# Mutations in a minibinder against a bacterial DUF4440 domain-containing protein

Target sequence: MQQPEAPPRTSPQTRSAMLPEEDFLAAEEALRRAMLSSDVAALDALLSDDLLFVSHTGRVLDKESDLESHRSGALRLTRVDFTDTHFRYLSAGAVVVVHAALSGEFQGTRFEGNFRYTRVWQVVDNAPQVVAAQCTAVG

Starting minibinder sequence: SNLTAREKALQLLMADPAIAQLMGRLADGEGVDEDDAYEDFKRALRERYPDATEDEVEEGFYFVLDMFREYPFFAFSLAN

A model of the two together, with the target as the first chain:
């Protein structure tokens, strides 16, 4: 059987194209819900054990730091809204950029903020996991 | 409705990455002079909340400093 004329692709084959964009967007929604409900088990499944997160303060944090903020009860989010979503495939995952409107309480003290998140999703056992993320405060 | 001193301080951290970084470095013992950090915090807080009293500045500053010292794992921006 003859192949059609050579496709224009000259780049390496990307493995992230094996999962459709909607799978990563569903993972983003699962993350949003887990944050809002402080669902530590769901967060644990969505975050890589090797997670590197750079907060808007410039601090480099790991997965356990994020889980503990929810598990301890020190943080309670009451609003998590992702909008203005941008998506790009990687060879073995995807990059998702969102605007996040967050509201909540830290030890009973209210806060709210707006952030631009960049999350790097890898694929492990056909499921997306965040392996790296960073956010910047936006006005 | 008026924000409390602590609410003003948290809002400042959400809006001002430079002050948030300064306070985190102070809490981590990274060579930041506490008096200099206090004056920088006061200036930034009053730029955002011109009516902040001296008592509110002091309460907010030590609330944030204690927060970073007691909860070094805490990240308002969250990885998620």
């Amino acid at each position: 059987m003859q192949q059609p004329e050579a496709p224009p692709r000259t780049s390496p084959q990307t493995r992230s194209a094996m999962l459709p964009e909607e799978d990563f967007l569903a993972a983003e929604e699962a993350l949003r819900r887990a944050m809002l409900s402080s669902d530590v088990a769901a967060l644990d499944a969505l975050l890589s054990d090797d997670l590197l997160f750079v907060s808007h303060t410039g601090r480099v944090l790991d997965k356990e730091s994020d889980l503990e903020s929810h598990r301890s009860g020190a943080l309670r989010l009451t609003r998590v809204d992702f909008t203005d979503t941008h998506f790009r495939y990687l060879s073995a995952g995807a990059v998702v950029v969102v605007h996040a409107a967050l509201s909540g309480e830290f030890q009973g003290t209210r806060f709210e903020g707006n952030f631009r998140y960049t999350r790097v999703w890898q694929v492990v056992d056909n499921a997306p996991q965040v392996v790296a993320a960073q956010c910047t405060a936006v006005g | 409705s008026n924000l409390t001193a602590r609410e003003k301080a948290l809002q400042l951290l959400m809006a001002d990455p430079a002050i948030a970084q300064l306070m985190g470095r102070l809490a981590d013992g990274e060579g930041v002079d506490e008096d200099d950090a206090y004056e920088d915090f006061k200036r930034a807080l009053r730029e955002r909340y011109p009516d902040a009293t001296e008592d509110e500045v002091e309460e907010g500053f030590y609330f944030v400093l204690d927060m970073f010292r007691e909860y070094p794992f805490f990240a308002f921006s969250l990885a998620n």

Binding was never measured; all structures and effects described here are computational predictions.

## The binder's C-terminal loop and its helical neighbors

The first candidate carried P72S+L78F. The backbone of binder P72 had hydrogen-bonded to target R59, while L78 had rested against target M35 and bonded through its backbone to Y117. The takeaway was that predicted binding held steady, and the starting design was retained. S72 had no stable contact, and F78 moved to target F111 while keeping the Y117 bond, perhaps trading one hydrophobic contact for another.

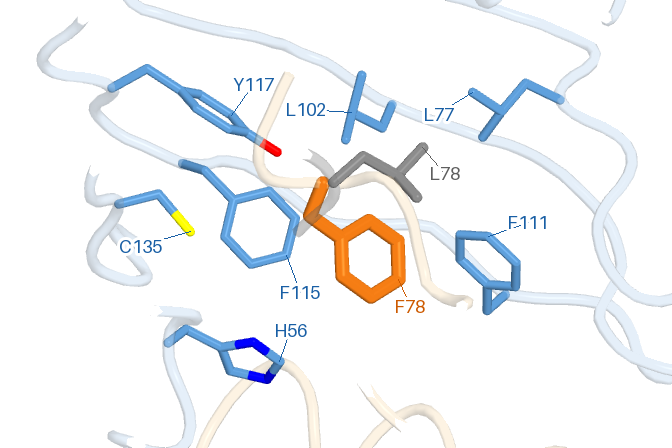
L78F near target F111, F115 and Y117, with the old side chain gray, the new one orange and target residues blue. Only one of the repeated predictions is pictured each time, with dashes for its possible hydrogen bonds; the description keeps to bonds found in a majority of the models.

F73D+S77N replaced a phenylalanine lying against target S65, E68 and S69 and a serine hydrogen-bonded to target H56. With this pair, predicted binding got better, and it became the best design so far. D73 formed a salt bridge with target R59 and a hydrogen bond with S65, while N77 bonded to the S65 backbone and touched D66. Polar side chains plausibly suited this polar patch, although neither mutation was tested alone.

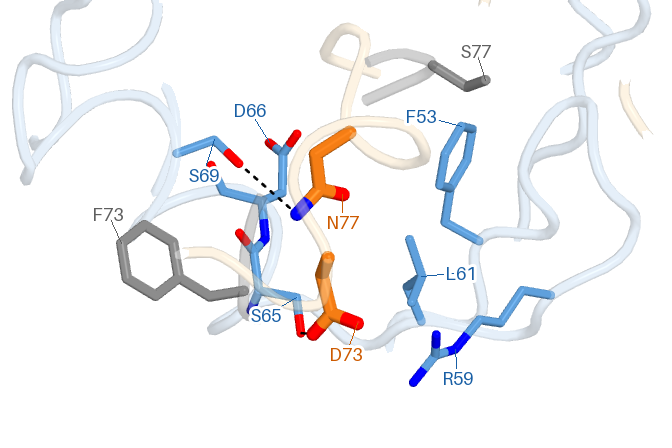
F73D+S77N near target R59, S65 and D66, with the old binder overlaid on the new pose.

Q11K+D73H altered that aspartate along with binder Q11, which had hydrogen-bonded to the backbone of target E112. Should the binder carry both, its affinity was predicted to fall sharply, so they were discarded. The binder could not be placed reliably, leaving its contacts unknown. Losing the glutamine's bond or the negative charge beside target R59 could have been responsible.

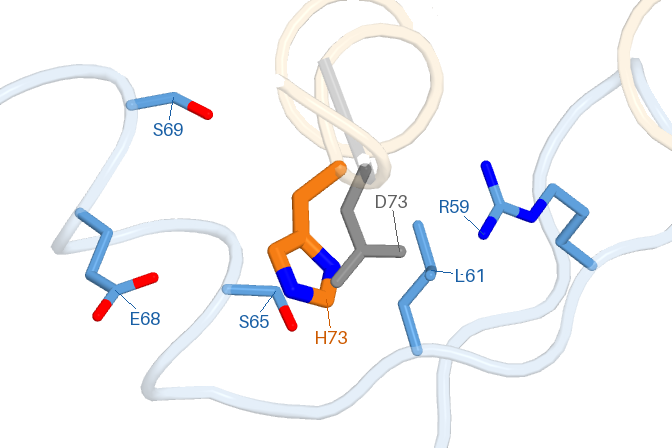
D73H near target R59, L61 and S65.

D28E+F76L changed an aspartate paired with target R59 and a ring touching target S55, T57 and R59. The pair was neutral for predicted binding and was not kept. E28 preserved the salt bridge and L76 met target H56, suggesting that a longer acid and a smaller hydrophobic group could both be accommodated.

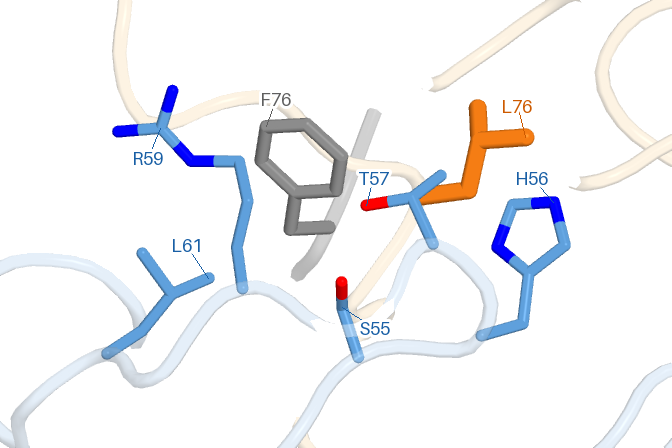
F76L near target S55, H56, T57 and R59.

Q21N+F76E replaced the same ring and a glutamine that had grazed target T57. The upshot was little change in predicted binding, and the best design so far stood. E76 formed a salt bridge with target R59 while binder D73 lost its own, so one ion pair may simply have displaced another.

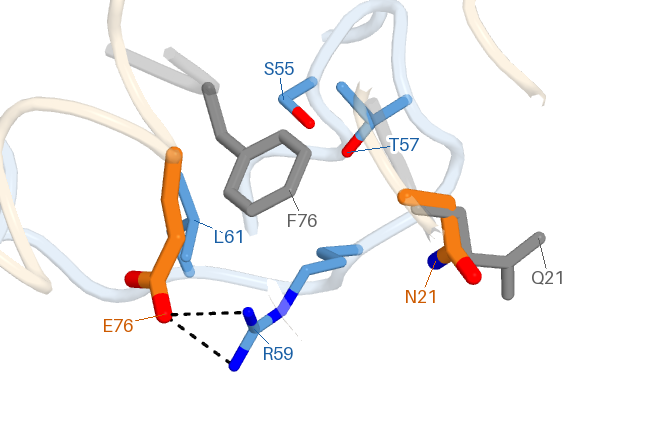
Q21N+F76E near target T57, R59 and L61.

In Q11K+N80Q, the original residues had bonded to the backbone of target E112 and touched target F53, respectively. When it came to this pair, modelled binding got much worse, and it was rejected. K11 exchanged the backbone bond for a salt bridge with E112, and Q80 shifted to target M35 and L43. Both candidates containing Q11K fared badly, which cast suspicion on the lysine without isolating it.

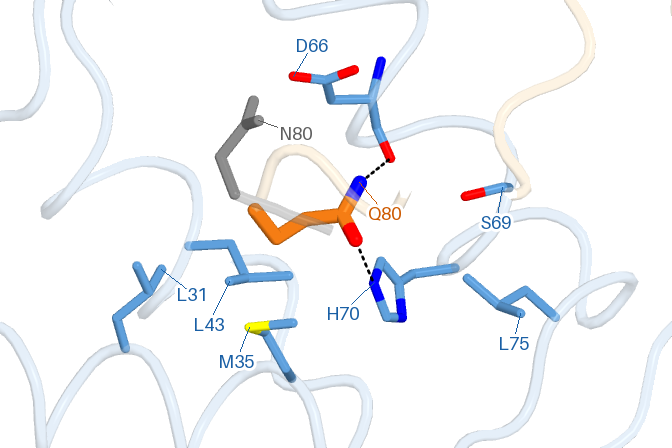
N80Q near target L31, M35 and L43.

## Helix 1 beside target T109 and F111

L10T+A75H changed a leucine resting on target T109 and F111 and an alanine just reaching target H56. With both in the binder, affinity was expected to fall, and neither was adopted. T10 kept only the T109 contact, and H75 found no stable partner. Either threonine's weak helix propensity or histidine's bulk in the loop might have contributed.

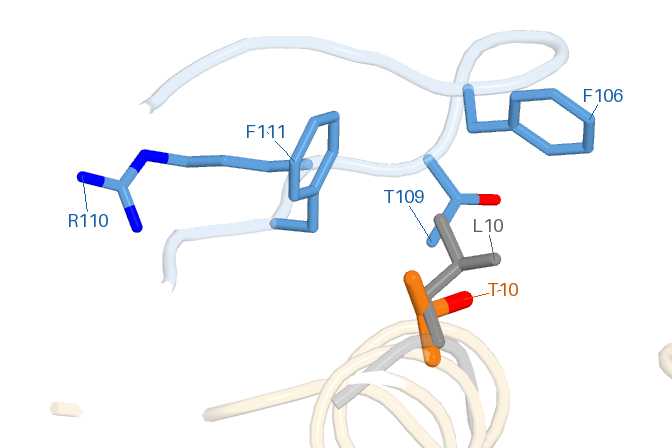
L10T near target T109 and F111.

L10G+L13M removed that leucine's side chain and replaced binder L13, whose backbone had bonded to target H56. The pair was favorable for predicted binding and became the best design so far. G10 made no lasting contact, and M13 kept the backbone bond. Elsewhere, binder M67 and Y71 gained interactions with target Q107, and binder F74 with target E68, although D73 lost its salt bridge. The binder may have settled differently against the target.

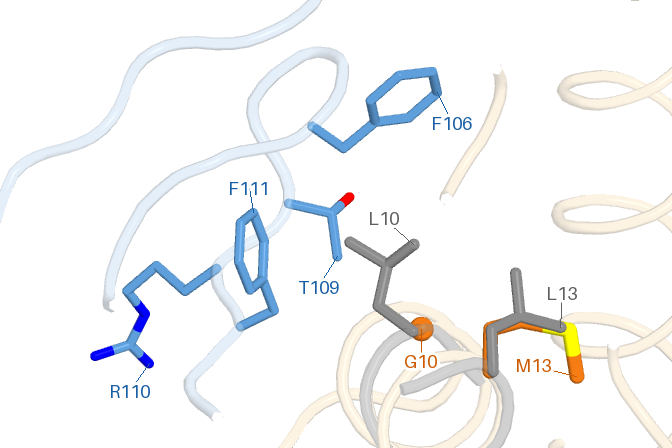
L10G+L13M, with target F106, T109, R110 and F111.

## The surface around target F106 and Q107

A75L+A79G changed two loop alanines, the first touching target F106 and the second target F53 and D66. The result was that predicted binding deteriorated greatly, and the pair was dropped. Binder L75 still met F106, while G79 exchanged its packing for a backbone bond to target Y117. Crowding at position 75 or added flexibility at 79 may have disturbed the loop.

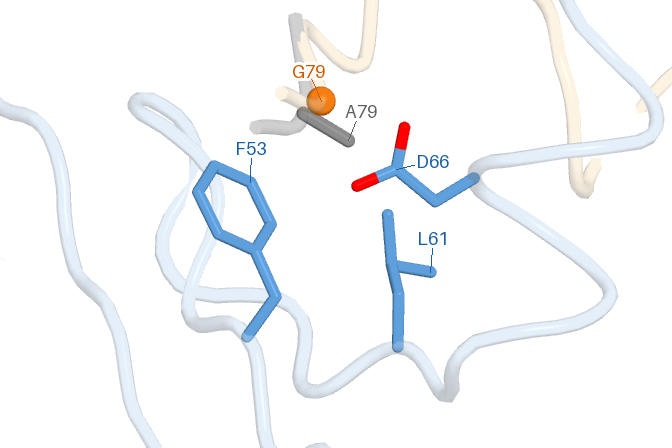
A79G near target F53, L61 and D66.

R6K replaced an arginine that had only brushed target T109. For this mutation, computed binding stayed where it was, and the arginine was retained. K6 made the same marginal contact, consistent with a peripheral site accepting either positive residue.

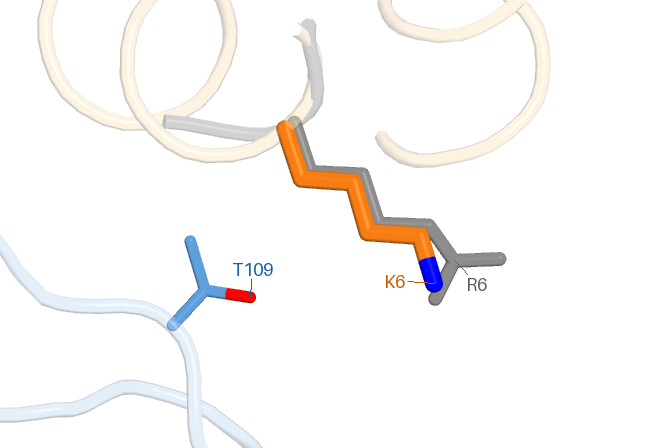
R6K beside target T109.

Y71L+F74T removed two aromatic rings. Both had contacted target A74 and F106; Y71 had also hydrogen-bonded to target Q107, and F74 had reached target E68 and S69. Should the binder carry this pair, its predicted affinity would fall, so it was set aside. L71 touched only Q107, without the bond, and T74 scarcely reached the target. The smaller side chains probably could not span the same surface.

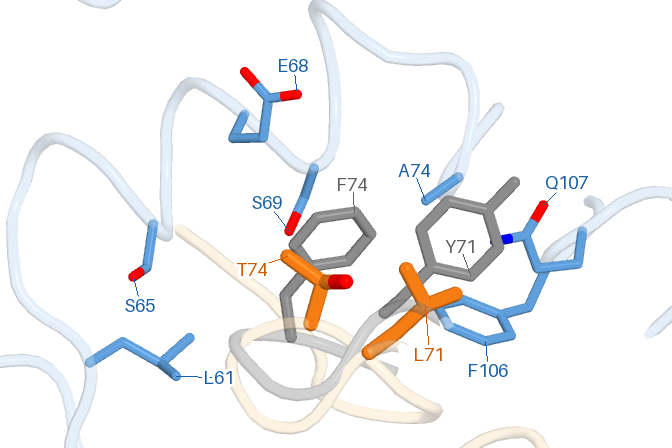
Y71L+F74T near target E68, S69, A74, F106 and Q107.

A75T changed only the alanine lying against target F106. It was strongly unfavorable for predicted binding and was rejected. T75 left F106 for glancing contacts with target S55, H56, T57 and R59, and binder F74 and N77 also lost interactions. The branched, polar side chain apparently rearranged the loop, suggesting little room at this position.

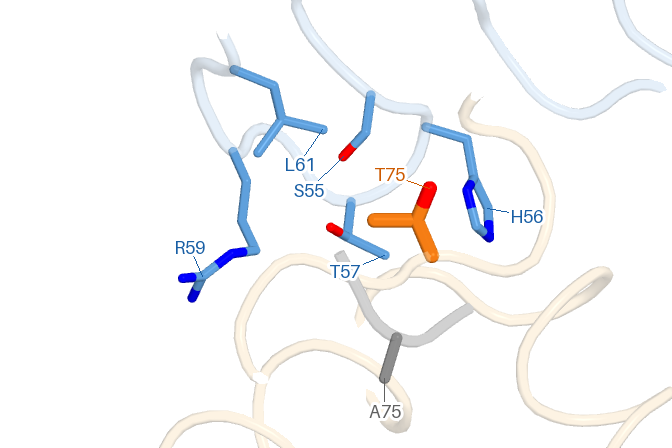
A75T near target S55, H56, T57 and R59, with the old binder overlaid on the new pose.

M13S+M67H replaced one methionine whose backbone had bonded to target H56 and another lying across target F106 and Q107. The takeaway was a steep deterioration in predicted binding, so both methionines stayed. S13 lost its contact, and H67 hydrogen-bonded to Q107 but left F106. Binder E7 and Q11 also lost their polar links to target R110 and E112, hinting that helix 1 had loosened.

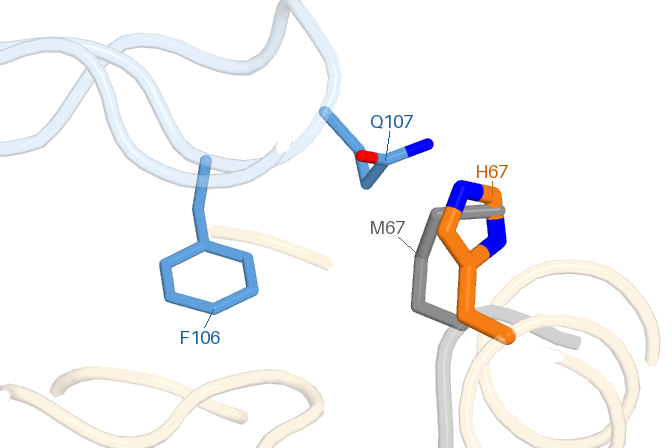
M67H near target F106 and Q107.

## The binder's helices and loop together

G10A added a methyl group where glycine had made no stable target contact. When it came to this mutation, predicted binding got better, giving a new best design so far. A10 only skimmed target T109, R110 and F111, so contacts did not readily explain the gain. Alanine favors helices more than glycine does and may have steadied helix 1.

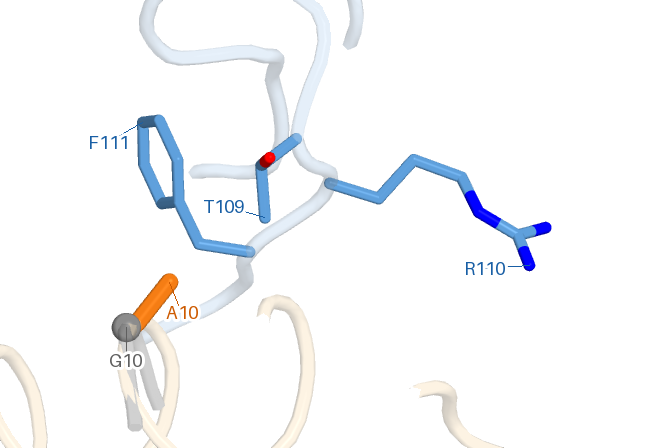
G10A near target T109, R110 and F111.

K42E+F74I changed a helix 3 lysine with no stable target contact and the ring spanning target E68, S69, A74 and F106. In a binder carrying both, affinity was predicted to fall, and the pair was not kept. E42 remained unengaged, while I74 reached only target S65 and E68. Loss of the ring seemed the likelier cause, as with F74T, although the charge reversal could not be excluded.

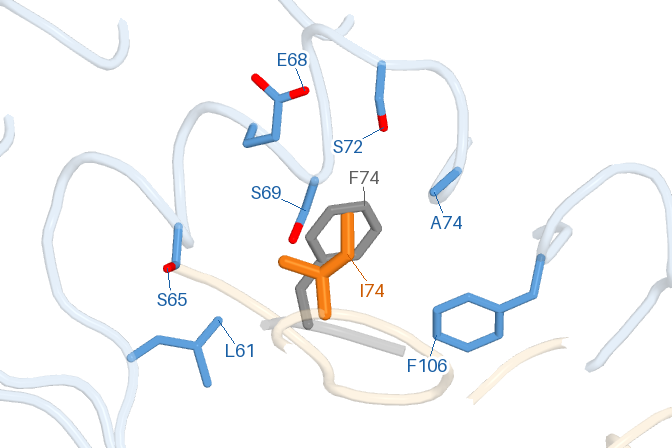
F74I near target S65, E68, A74 and F106.

M67D+N80I replaced the methionine against target F106 and Q107 and the terminal asparagine, whose backbone had bonded to target D66. The pair was unfavorable for modelled binding and was discarded. D67 kept both neighbors, and I80 gained hydrophobic partners including target L47, L51, F53 and V130. However, binder L78 lost contact with target L75 and F111. That loss, or placing a charge against F106, may have outweighed the new packing.

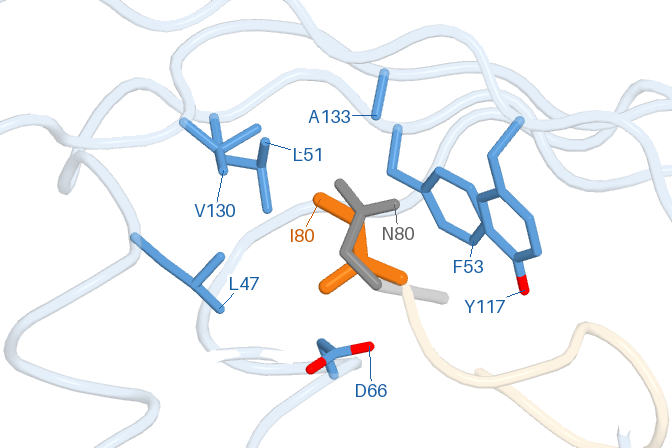
N80I near target L47, L51, F53 and V130.

Q21H replaced the helix 2 glutamine that had lightly touched target T57. The result was steady predicted binding, and the glutamine was kept. H21 hydrogen-bonded to the T57 backbone, which may have merely replaced a bond to water.

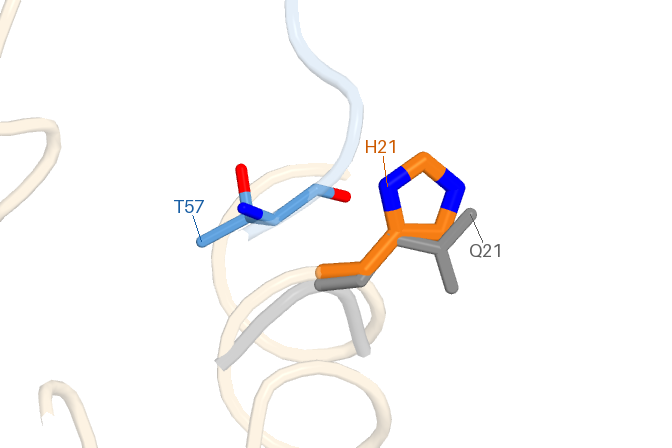
Q21H beside target T57.

## The interface as a whole

The best design overall carried L10A+L13M+F73D+S77N and was predicted to bind far better than the starting design.

Final sequence: SNLTAREKAAQLMMADPAIAQLMGRLADGEGVDEDDAYEDFKRALRERYPDATEDEVEEGFYFVLDMFREYPDFAFNLAN

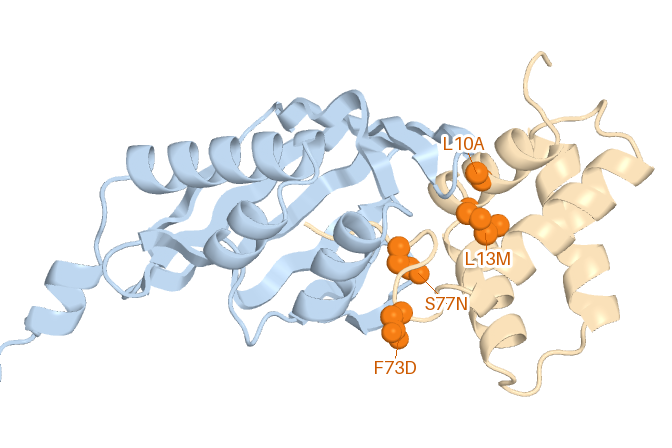
The final complex, with the target pale blue, the binder pale orange and side chains that differ from the start as orange spheres.

The predictions favored a binder that covered target F106, F111 and F115 with hydrophobic groups. Methionine at binder position 67, aromatic rings at 71 and 74, and alanine at 75 gathered around F106, while binder M14 and L78 covered F111 and F115. Polar links bordered this surface, joining binder E7 to target R110, Q11 to the target E112 backbone, and an acid at 28 to target R59.

The predictions also favored alanine at binder position 10, with methionine at 13 carried along but never isolated, and the polar pair D73 and N77. In the final model, N77 hydrogen-bonded to target S55 and T57, whereas the D73 salt bridge had not persisted. Binder positions 6, 21, 28, 72, 76 and 78 tolerated the replacements tried.

The clearest change to avoid was threonine at binder position 75, and every candidate that enlarged this alanine lost predicted affinity. Paired mutations argued, less conclusively, against lysine at 11, serine at 13, histidine or aspartate at 67, removal of the rings at 71 and 74, glycine at 79, and glutamine or isoleucine at 80.